A helical minibinder against an oomycete SPX domain

The starting design is an 81-residue minibinder whose three helices lie against a helical face of an SPX domain-containing protein from Oomycota.

Target: MKFGKVLQQSIELSSTDWEHSWVNYKQLKRIIKDCAHVSKHDKLKKEKLEANKLQNGNNDTIRQSPDELNFFRTVRAEMAKITQLFMKEQSRYGVSVAEIDAEFKLVQAELDTNQATKTSIMGGCVSLFKEMLLLENFALINYCGISKVD

Starting design: DKDEDEGREDYVEELKEIVDKLEKKVEDMKDDDDDDDDDDDELEALEKAVKRAKALLSFFESPDADLDDFFEALLKFFKGM

Modelled complex:
Amino acid sequence: MKFGKVLQQSIELSSTDWEHSWVNYKQLKRIIKDCAHVSKHDKLKKEKLEANKLQNGNNDTIRQSPDELNFFRTVRAEMAKITQLFMKEQSRYGVSVAEIDAEFKLVQAELDTNQATKTSIMGGCVSLFKEMLLLENFALINYCGISKVD
Amino acid sequence: DKDEDEGREDYVEELKEIVDKLEKKVEDMKDDDDDDDDDDDELEALEKAVKRAKALLSFFESPDADLDDFFEALLKFFKGM
């Protein structure tokens, strides 16, 4: 199965709140194709630029391809976006863990022995565990997408 | 009459379905893509996370596991993220 389909399946499995945070894989692939094409043009352009320097002497030199700079900037922006969502969700899970811990301590101290409370704690643990698995999948798939365009 | 334990089983079954879907997706990633040799470490990390999740799921399915065990397992997983 191609990565683009794996990515779409992962998006569909996950929270719609993450819709805008997934890697823009098509954009990254387009940029890397442009860098490969420009690499051939850049070699020819560098040869022309060297010839023009010998002839004119007043040419601004572009040592790095604008497309290469755009690629690195775009990759960093995508990584920052993915990392920000991961850290935001992980922080939210820390709050949820603390809330479950507080209820768990009441049960341990026998201040709340209601079976409904015990069932709620168990359900909360399993539900939070499910969300954390999906977040790990989010991080992996997105970073795999970035790695593939390298 | 004894419905509260069934709520627990519903959560565990839902988690099992998610783990199974993630595991199948990992297998599909390994099987299909010819040009992904540089992301083996990330795929291996997901495989390890799925194995951890399956071990915890088996633990949650145990009829003798108590609240201490559930919370300890959750906390360990969260700290390992």

Binder helix 1 runs along the target from M122 past K130 to I141, also reaching target V6 and L13. Helix 2 touches target F129, L133, L140 and C144, while helix 3 sets leucines and phenylalanines against the patch around target V97, F104, C125 and M132. Every structure and binding effect here is a computed prediction, and nothing has been measured.

Trial 1. After E4->K and L43->R, predicted binding is about the same. Binder position 4 loses its contact with target Q115, and position 43 has no steady partner either way, which may be why new positive charges are tolerated. The starting design remains the working design.

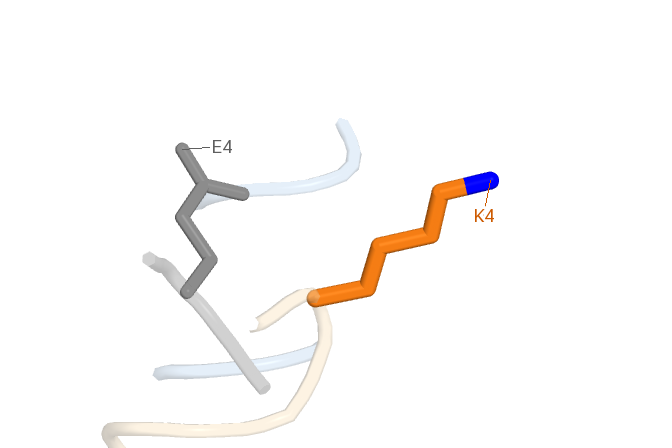
E4->K, the old binder overlaid on the new pose, with the old side chain gray, the new orange, and no target residue (otherwise blue) near enough to draw. The close-ups each come from a single predicted structure, whose polar contacts are dashed; the discussion ignores those that don't recur across predictions.

Trial 2. For the D36->N variant, modelled binding probably persists unchanged. Neutralizing this loop aspartate removes a salt bridge to target K148, so that ion pair seems to contribute little, as is common for exposed charges. The replacement is not kept.

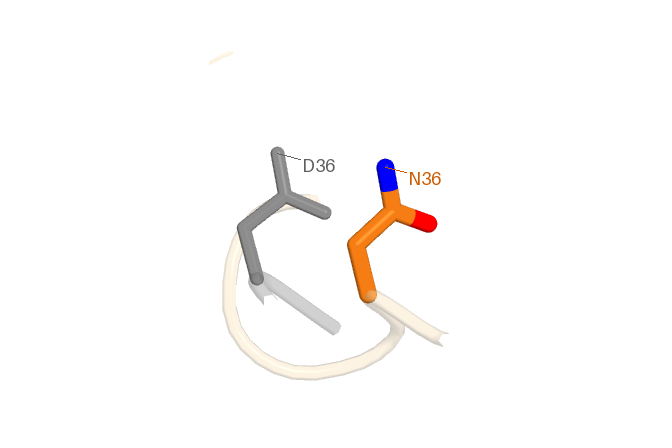
D36->N, the old binder overlaid on the new pose, with no target residue near enough to draw.

Trial 3. The pair I18->N and E42->F is predicted to reduce affinity. In helix 1, asparagine keeps target K130 but loses L134, while in helix 2 phenylalanine trades target Y143 for I141. Losing a hydrophobic contact at 18 is a plausible cost, though either replacement could be responsible.

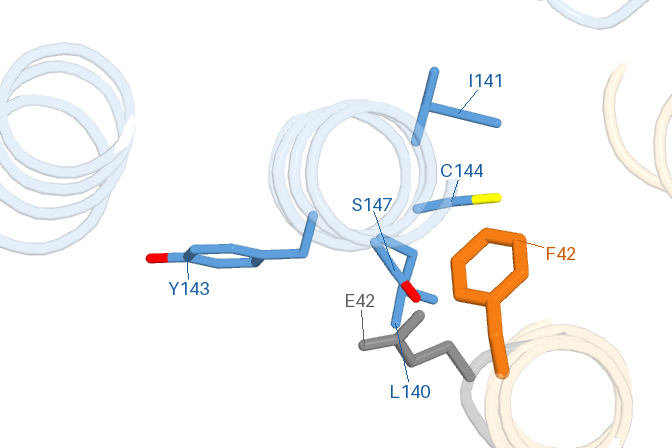
E42->F beside target L140, I141, Y143 and C144.

Trial 4. Against the working design, M29->E with D35->E and R52->I is expected to lose on binding. The variant cannot be placed reliably on the target. Binder M29 had rested on target V6 and I141, whereas D35 and R52 made little or no contact, so a charge at 29 is my first suspect, though it is not isolated.

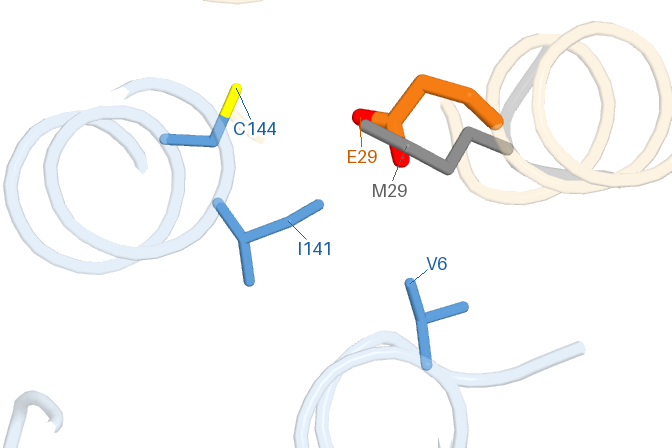
M29->E overlaid on the earlier pose, near target V6, I141 and C144.

Trial 5. If you make L74->E, predicted binding goes down. No dependable pose emerges. This helix 3 leucine lay against target C125, L128 and F129, where a carboxylate would presumably shed its water without finding a compensating charge.

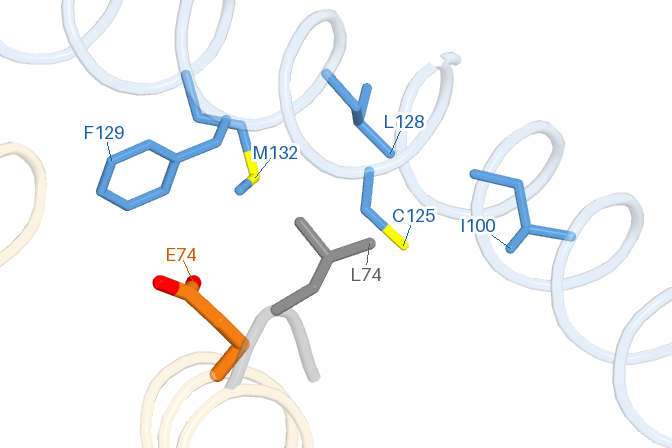
L74->E overlaid on the earlier pose, near target C125, L128 and F129.

Trial 6. Binding after K21->Q, E42->H and F78->M is predicted to improve. The binder shifts, with Q21 only grazing target L13 and H42 lying on target L140 and Y143. In helix 3, M78 gives up target Y93 and G94, keeps V97 and M132, and adds C125, L128 and F129. Flexible methionine may fit this hydrophobic hollow better than a rigid ring, but the credit cannot be divided. All three enter the working design.

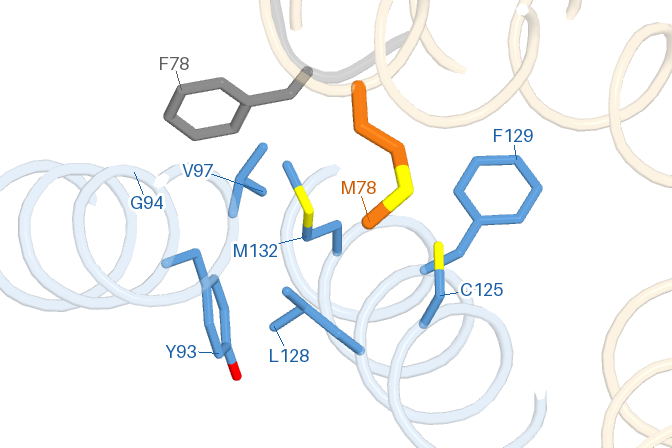
F78->M among target Y93, V97, C125, L128, F129 and M132.

Trial 7. With Y11->F and H42->M, computed binding deteriorates sharply. Binder Y11 had covered target M122, G123 and V126, and H42 target L140 and Y143, but the variant has no trustworthy pose. Both replacements remove polar groups from rather similar-sized side chains, and the earlier contacts do not explain so large a loss.

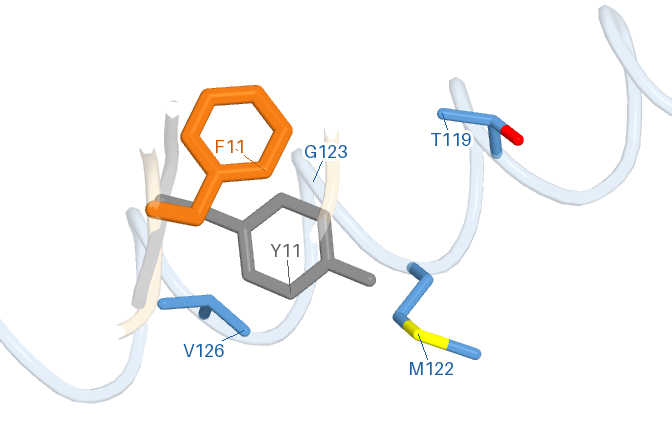
Y11->F near target T119, M122, G123 and V126.

Trial 8. Together, L22->A and F71->W are expected to reduce affinity greatly. Again the placement is uncertain. Alanine is probably too short to replace the leucine against target L133 and N137, and tryptophan may crowd the phenylalanine's site among target F104, M122 and C125. Either could account for the result.

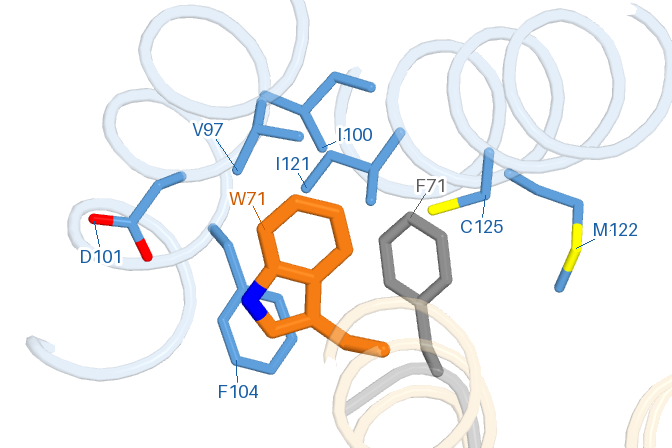
F71->W near target D101, F104, M122 and C125.

Trial 9. Against the working design, M78->V loses on predicted binding. Valine still meets target V97 and M132 but no longer reaches C125, L128 or F129. This lone replacement suggests that the hollow needs length as well as hydrophobicity, and methionine stays.

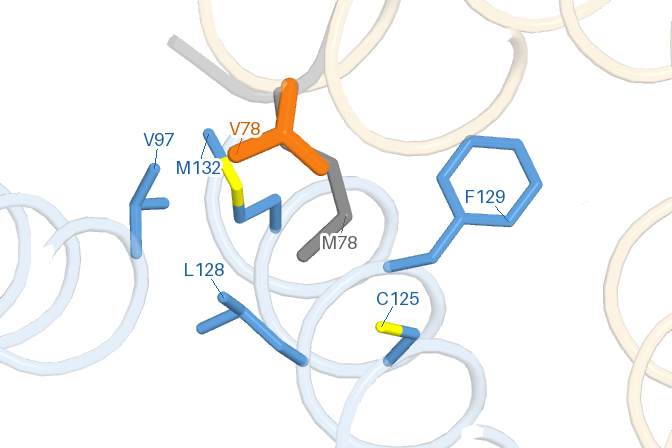
M78->V with target V97, C125, L128, F129 and M132.

Trial 10. Make I18->W and V19->Y, and predicted binding falls steeply. Tryptophan trades target L13 for L133, while tyrosine loses the valine's faint touch on L133. The binder shifts and its L22 leaves target L133 and N137, suggesting that the added bulk unseats helix 1.

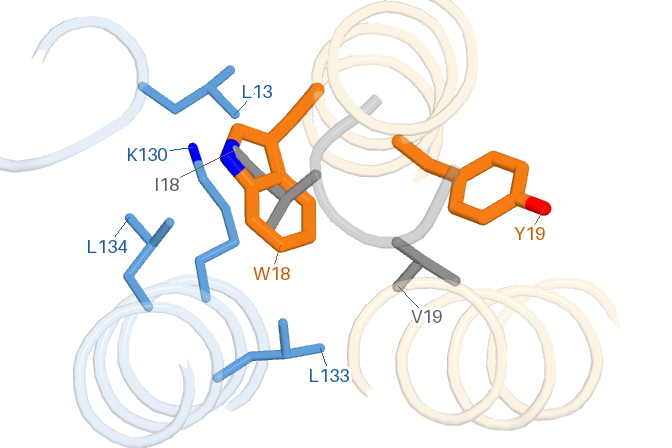
I18->W and V19->Y near target L13, K130, L133 and L134.

Trial 11. After A53->I and M81->I, binding is predicted to weaken. Position 53 in helix 2 meets target F129 as before, but the binder's terminal I81 keeps only target M132 and loses F129. The branched side chain may lack methionine's reach, although crowding at 53 is also possible.

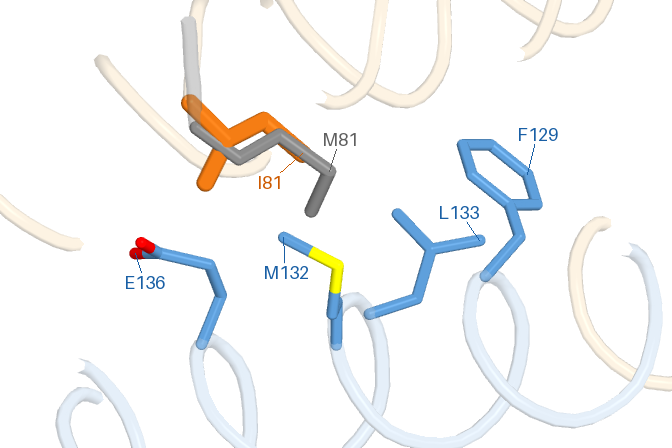
M81->I near target F129, M132, L133 and E136.

Trial 12. For the G7->I variant, modelled binding improves a great deal. Glycine had no steady contact and isoleucine merely brushes target M122, while binder E4 gains a salt bridge to target K118. That hardly explains the size of the gain. Replacing flexible glycine may steady the start of helix 1, and I7 joins the working design.

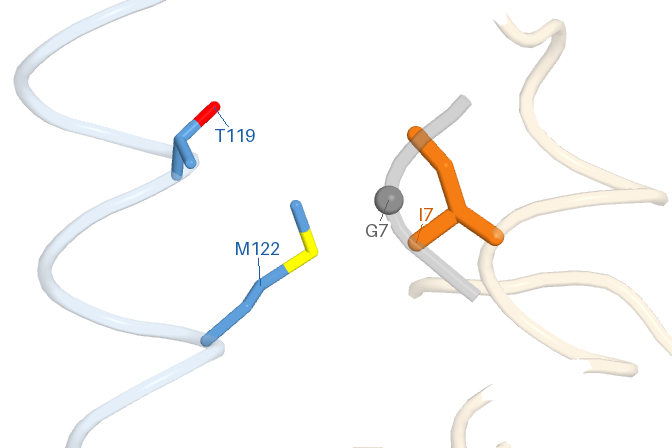
G7->I beside target T119 and M122.

Trial 13. The combination of K25->I and F77->L is predicted to enhance affinity. Binder position 25 exchanges a hydrogen bond to target Q9 for packing against V6 and N137, while L77 keeps target F129 and releases L133. Binder Y11 also gains a hydrogen bond to the backbone of target G123. Nonpolar packing at 25 is an attractive explanation, but the effects are not separated. Both are carried forward.

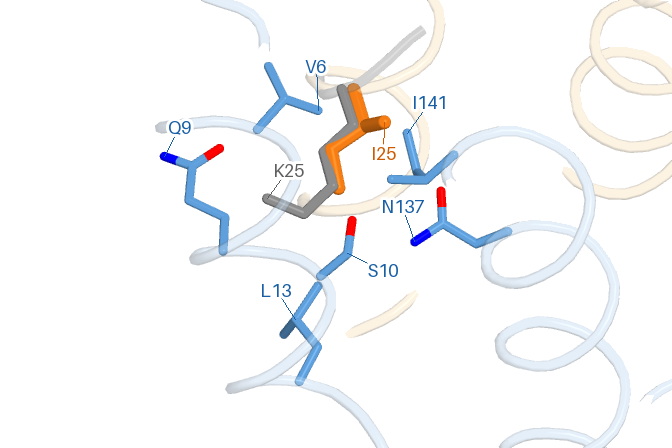
K25->I among target V6, Q9, S10, L13, N137 and I141.

Trial 14. Against the working design, L75->Q is predicted to lose on binding. The helix 3 leucine lay on target D101, F104 and C125, whereas glutamine finds no steady partner. The pose shifts and binder Y11 loses its hydrogen bond, so this nonpolar contact may help position the whole binder.

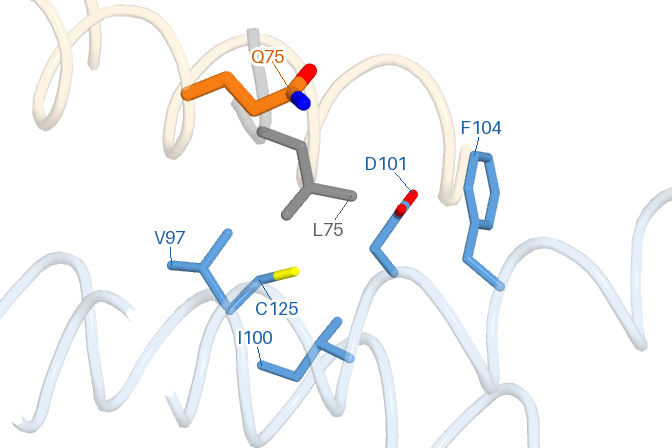
L75->Q near target D101, F104 and C125.

Trial 15. If you make I18->V, predicted binding stays put. Valine meets target K130 in place of L13 and L134. A slightly smaller aliphatic side chain seems adequate here, but with no gain the working design keeps isoleucine.

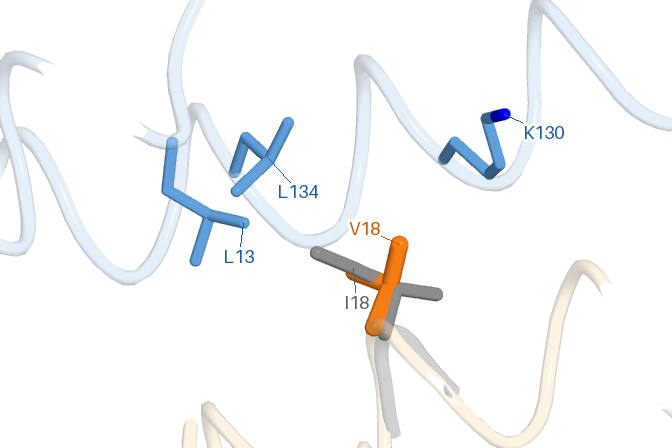
I18->V near target L13, K130 and L134.

Trial 16. After V12->A and M81->N, predicted binding is much reduced. Binder position 12 has no steady target contact in either form, while asparagine at 81 loses the methionine's hold on target F129, M132 and L133. That points toward 81, though alanine at 12 could also loosen the binder's own fold.

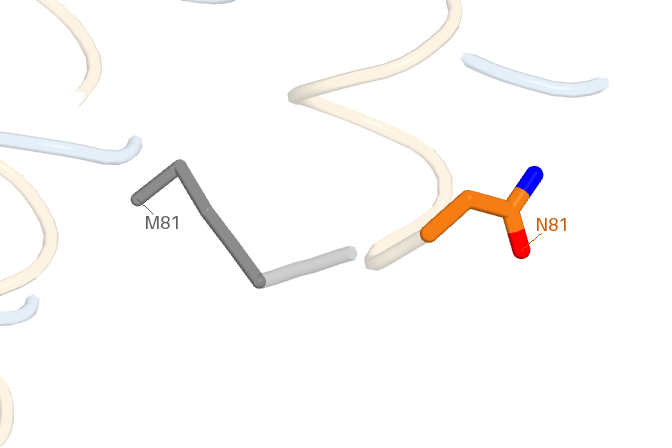
M81->N, the old binder overlaid on the new pose, with no target residue near enough to draw.

Trial 17. With L15->I and I18->V, binding is expected to remain much as it was. Binder I15 keeps target V126 and F129 but drops K130, and V18 meets target K130 and L134. These conservative replacements seem to preserve the hydrophobic stripe of helix 1, and neither is adopted.

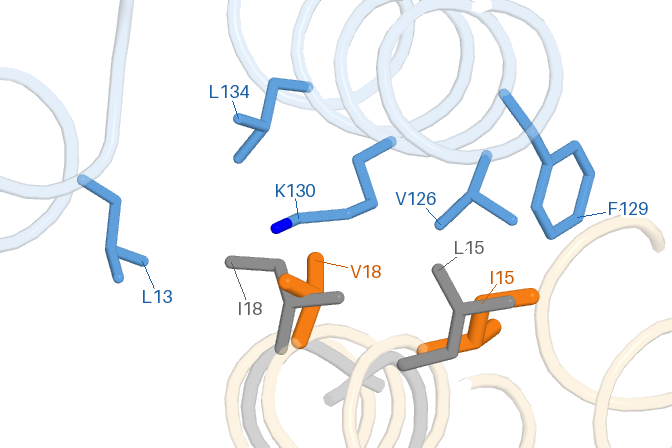
L15->I and I18->V along target L13, V126, F129, K130 and L134.

Trial 18. The set Y11->F, L22->K and L75->M is predicted to lower affinity severely. Phenylalanine cannot make the tyrosine's hydrogen bond to target G123, lysine loses target L133 and only skims E136, N137 and L140, and methionine trades target F104 for I100. The binder shifts and its L15 comes away too, suggesting a displaced helix 1, though no single replacement can be blamed.

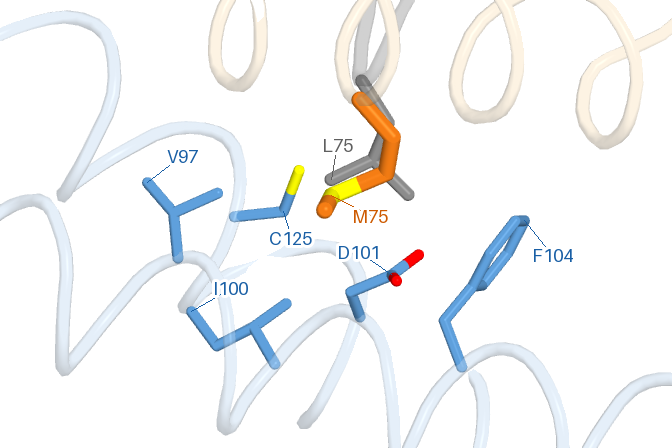
L75->M near target I100, D101, F104 and C125.

Trial 19. Against the working design, L22->S with L75->N loses on computed binding by a wide margin. Serine just touches target L133 and loses N137, while asparagine leaves target D101, F104 and C125 altogether. Two leucines have become small polar residues, presumably stripping hydrophobic packing from helices 1 and 3 at once.

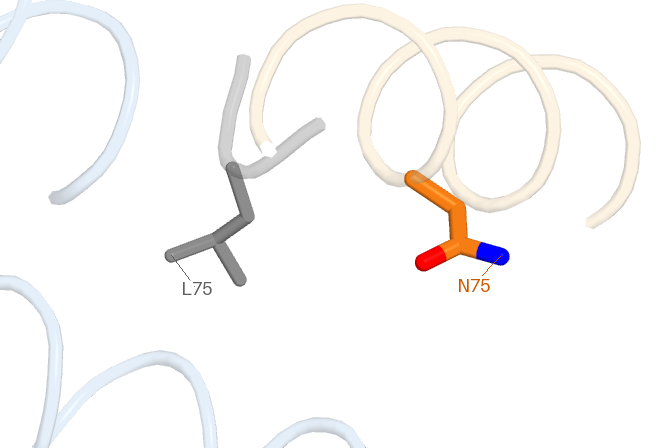
L75->N, the old binder overlaid on the new pose, with no target residue near enough to draw.

The best design is the one from trial 13, carrying G7->I, K21->Q, K25->I, E42->H, F77->L and F78->M. It is predicted to bind far better than the start, with a confidently modelled interface.

Final design: DKDEDEIREDYVEELKEIVDQLEKIVEDMKDDDDDDDDDDDHLEALEKAVKRAKALLSFFESPDADLDDFFEALLKLMKGM

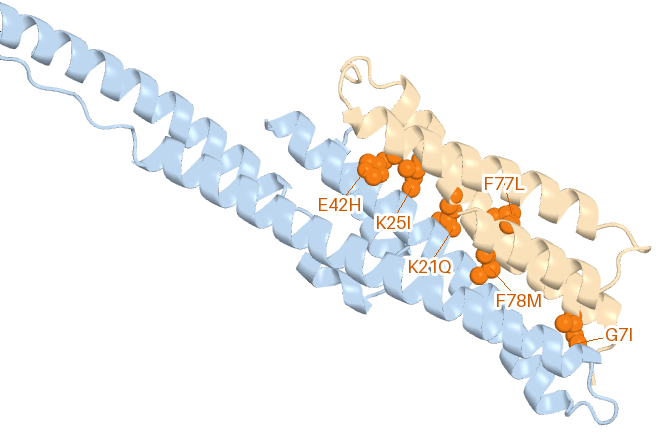
The final complex, target pale blue and binder pale orange, with side chains that differ from the start as orange spheres.

For this target, the predictions favor continuous nonpolar packing along two binder helices. In helix 3, the clearest evidence is for leucines at 74 and 75 and a long, flexible methionine at 78, together covering target V97, F104, C125, L128, F129 and M132. F71 and the terminal M81 extend that surface, although they were changed only alongside other residues.

In helix 1, the predictions favor isoleucine over glycine at 7, leucine or isoleucine at 15, and isoleucine or valine at 18. Combined replacements also support Y11 with its hydrogen bond to target G123, L22 against target L133 and N137, nonpolar I25 and M29, and H42 in helix 2 against target L140 and Y143. The loop salt bridge from binder D36 appears dispensable. The predictions argue against charged or polar side chains on the hydrophobic patch, against shortening M78 and, less certainly, against shrinking L22 or forcing larger aromatic rings into 18, 19 or 71.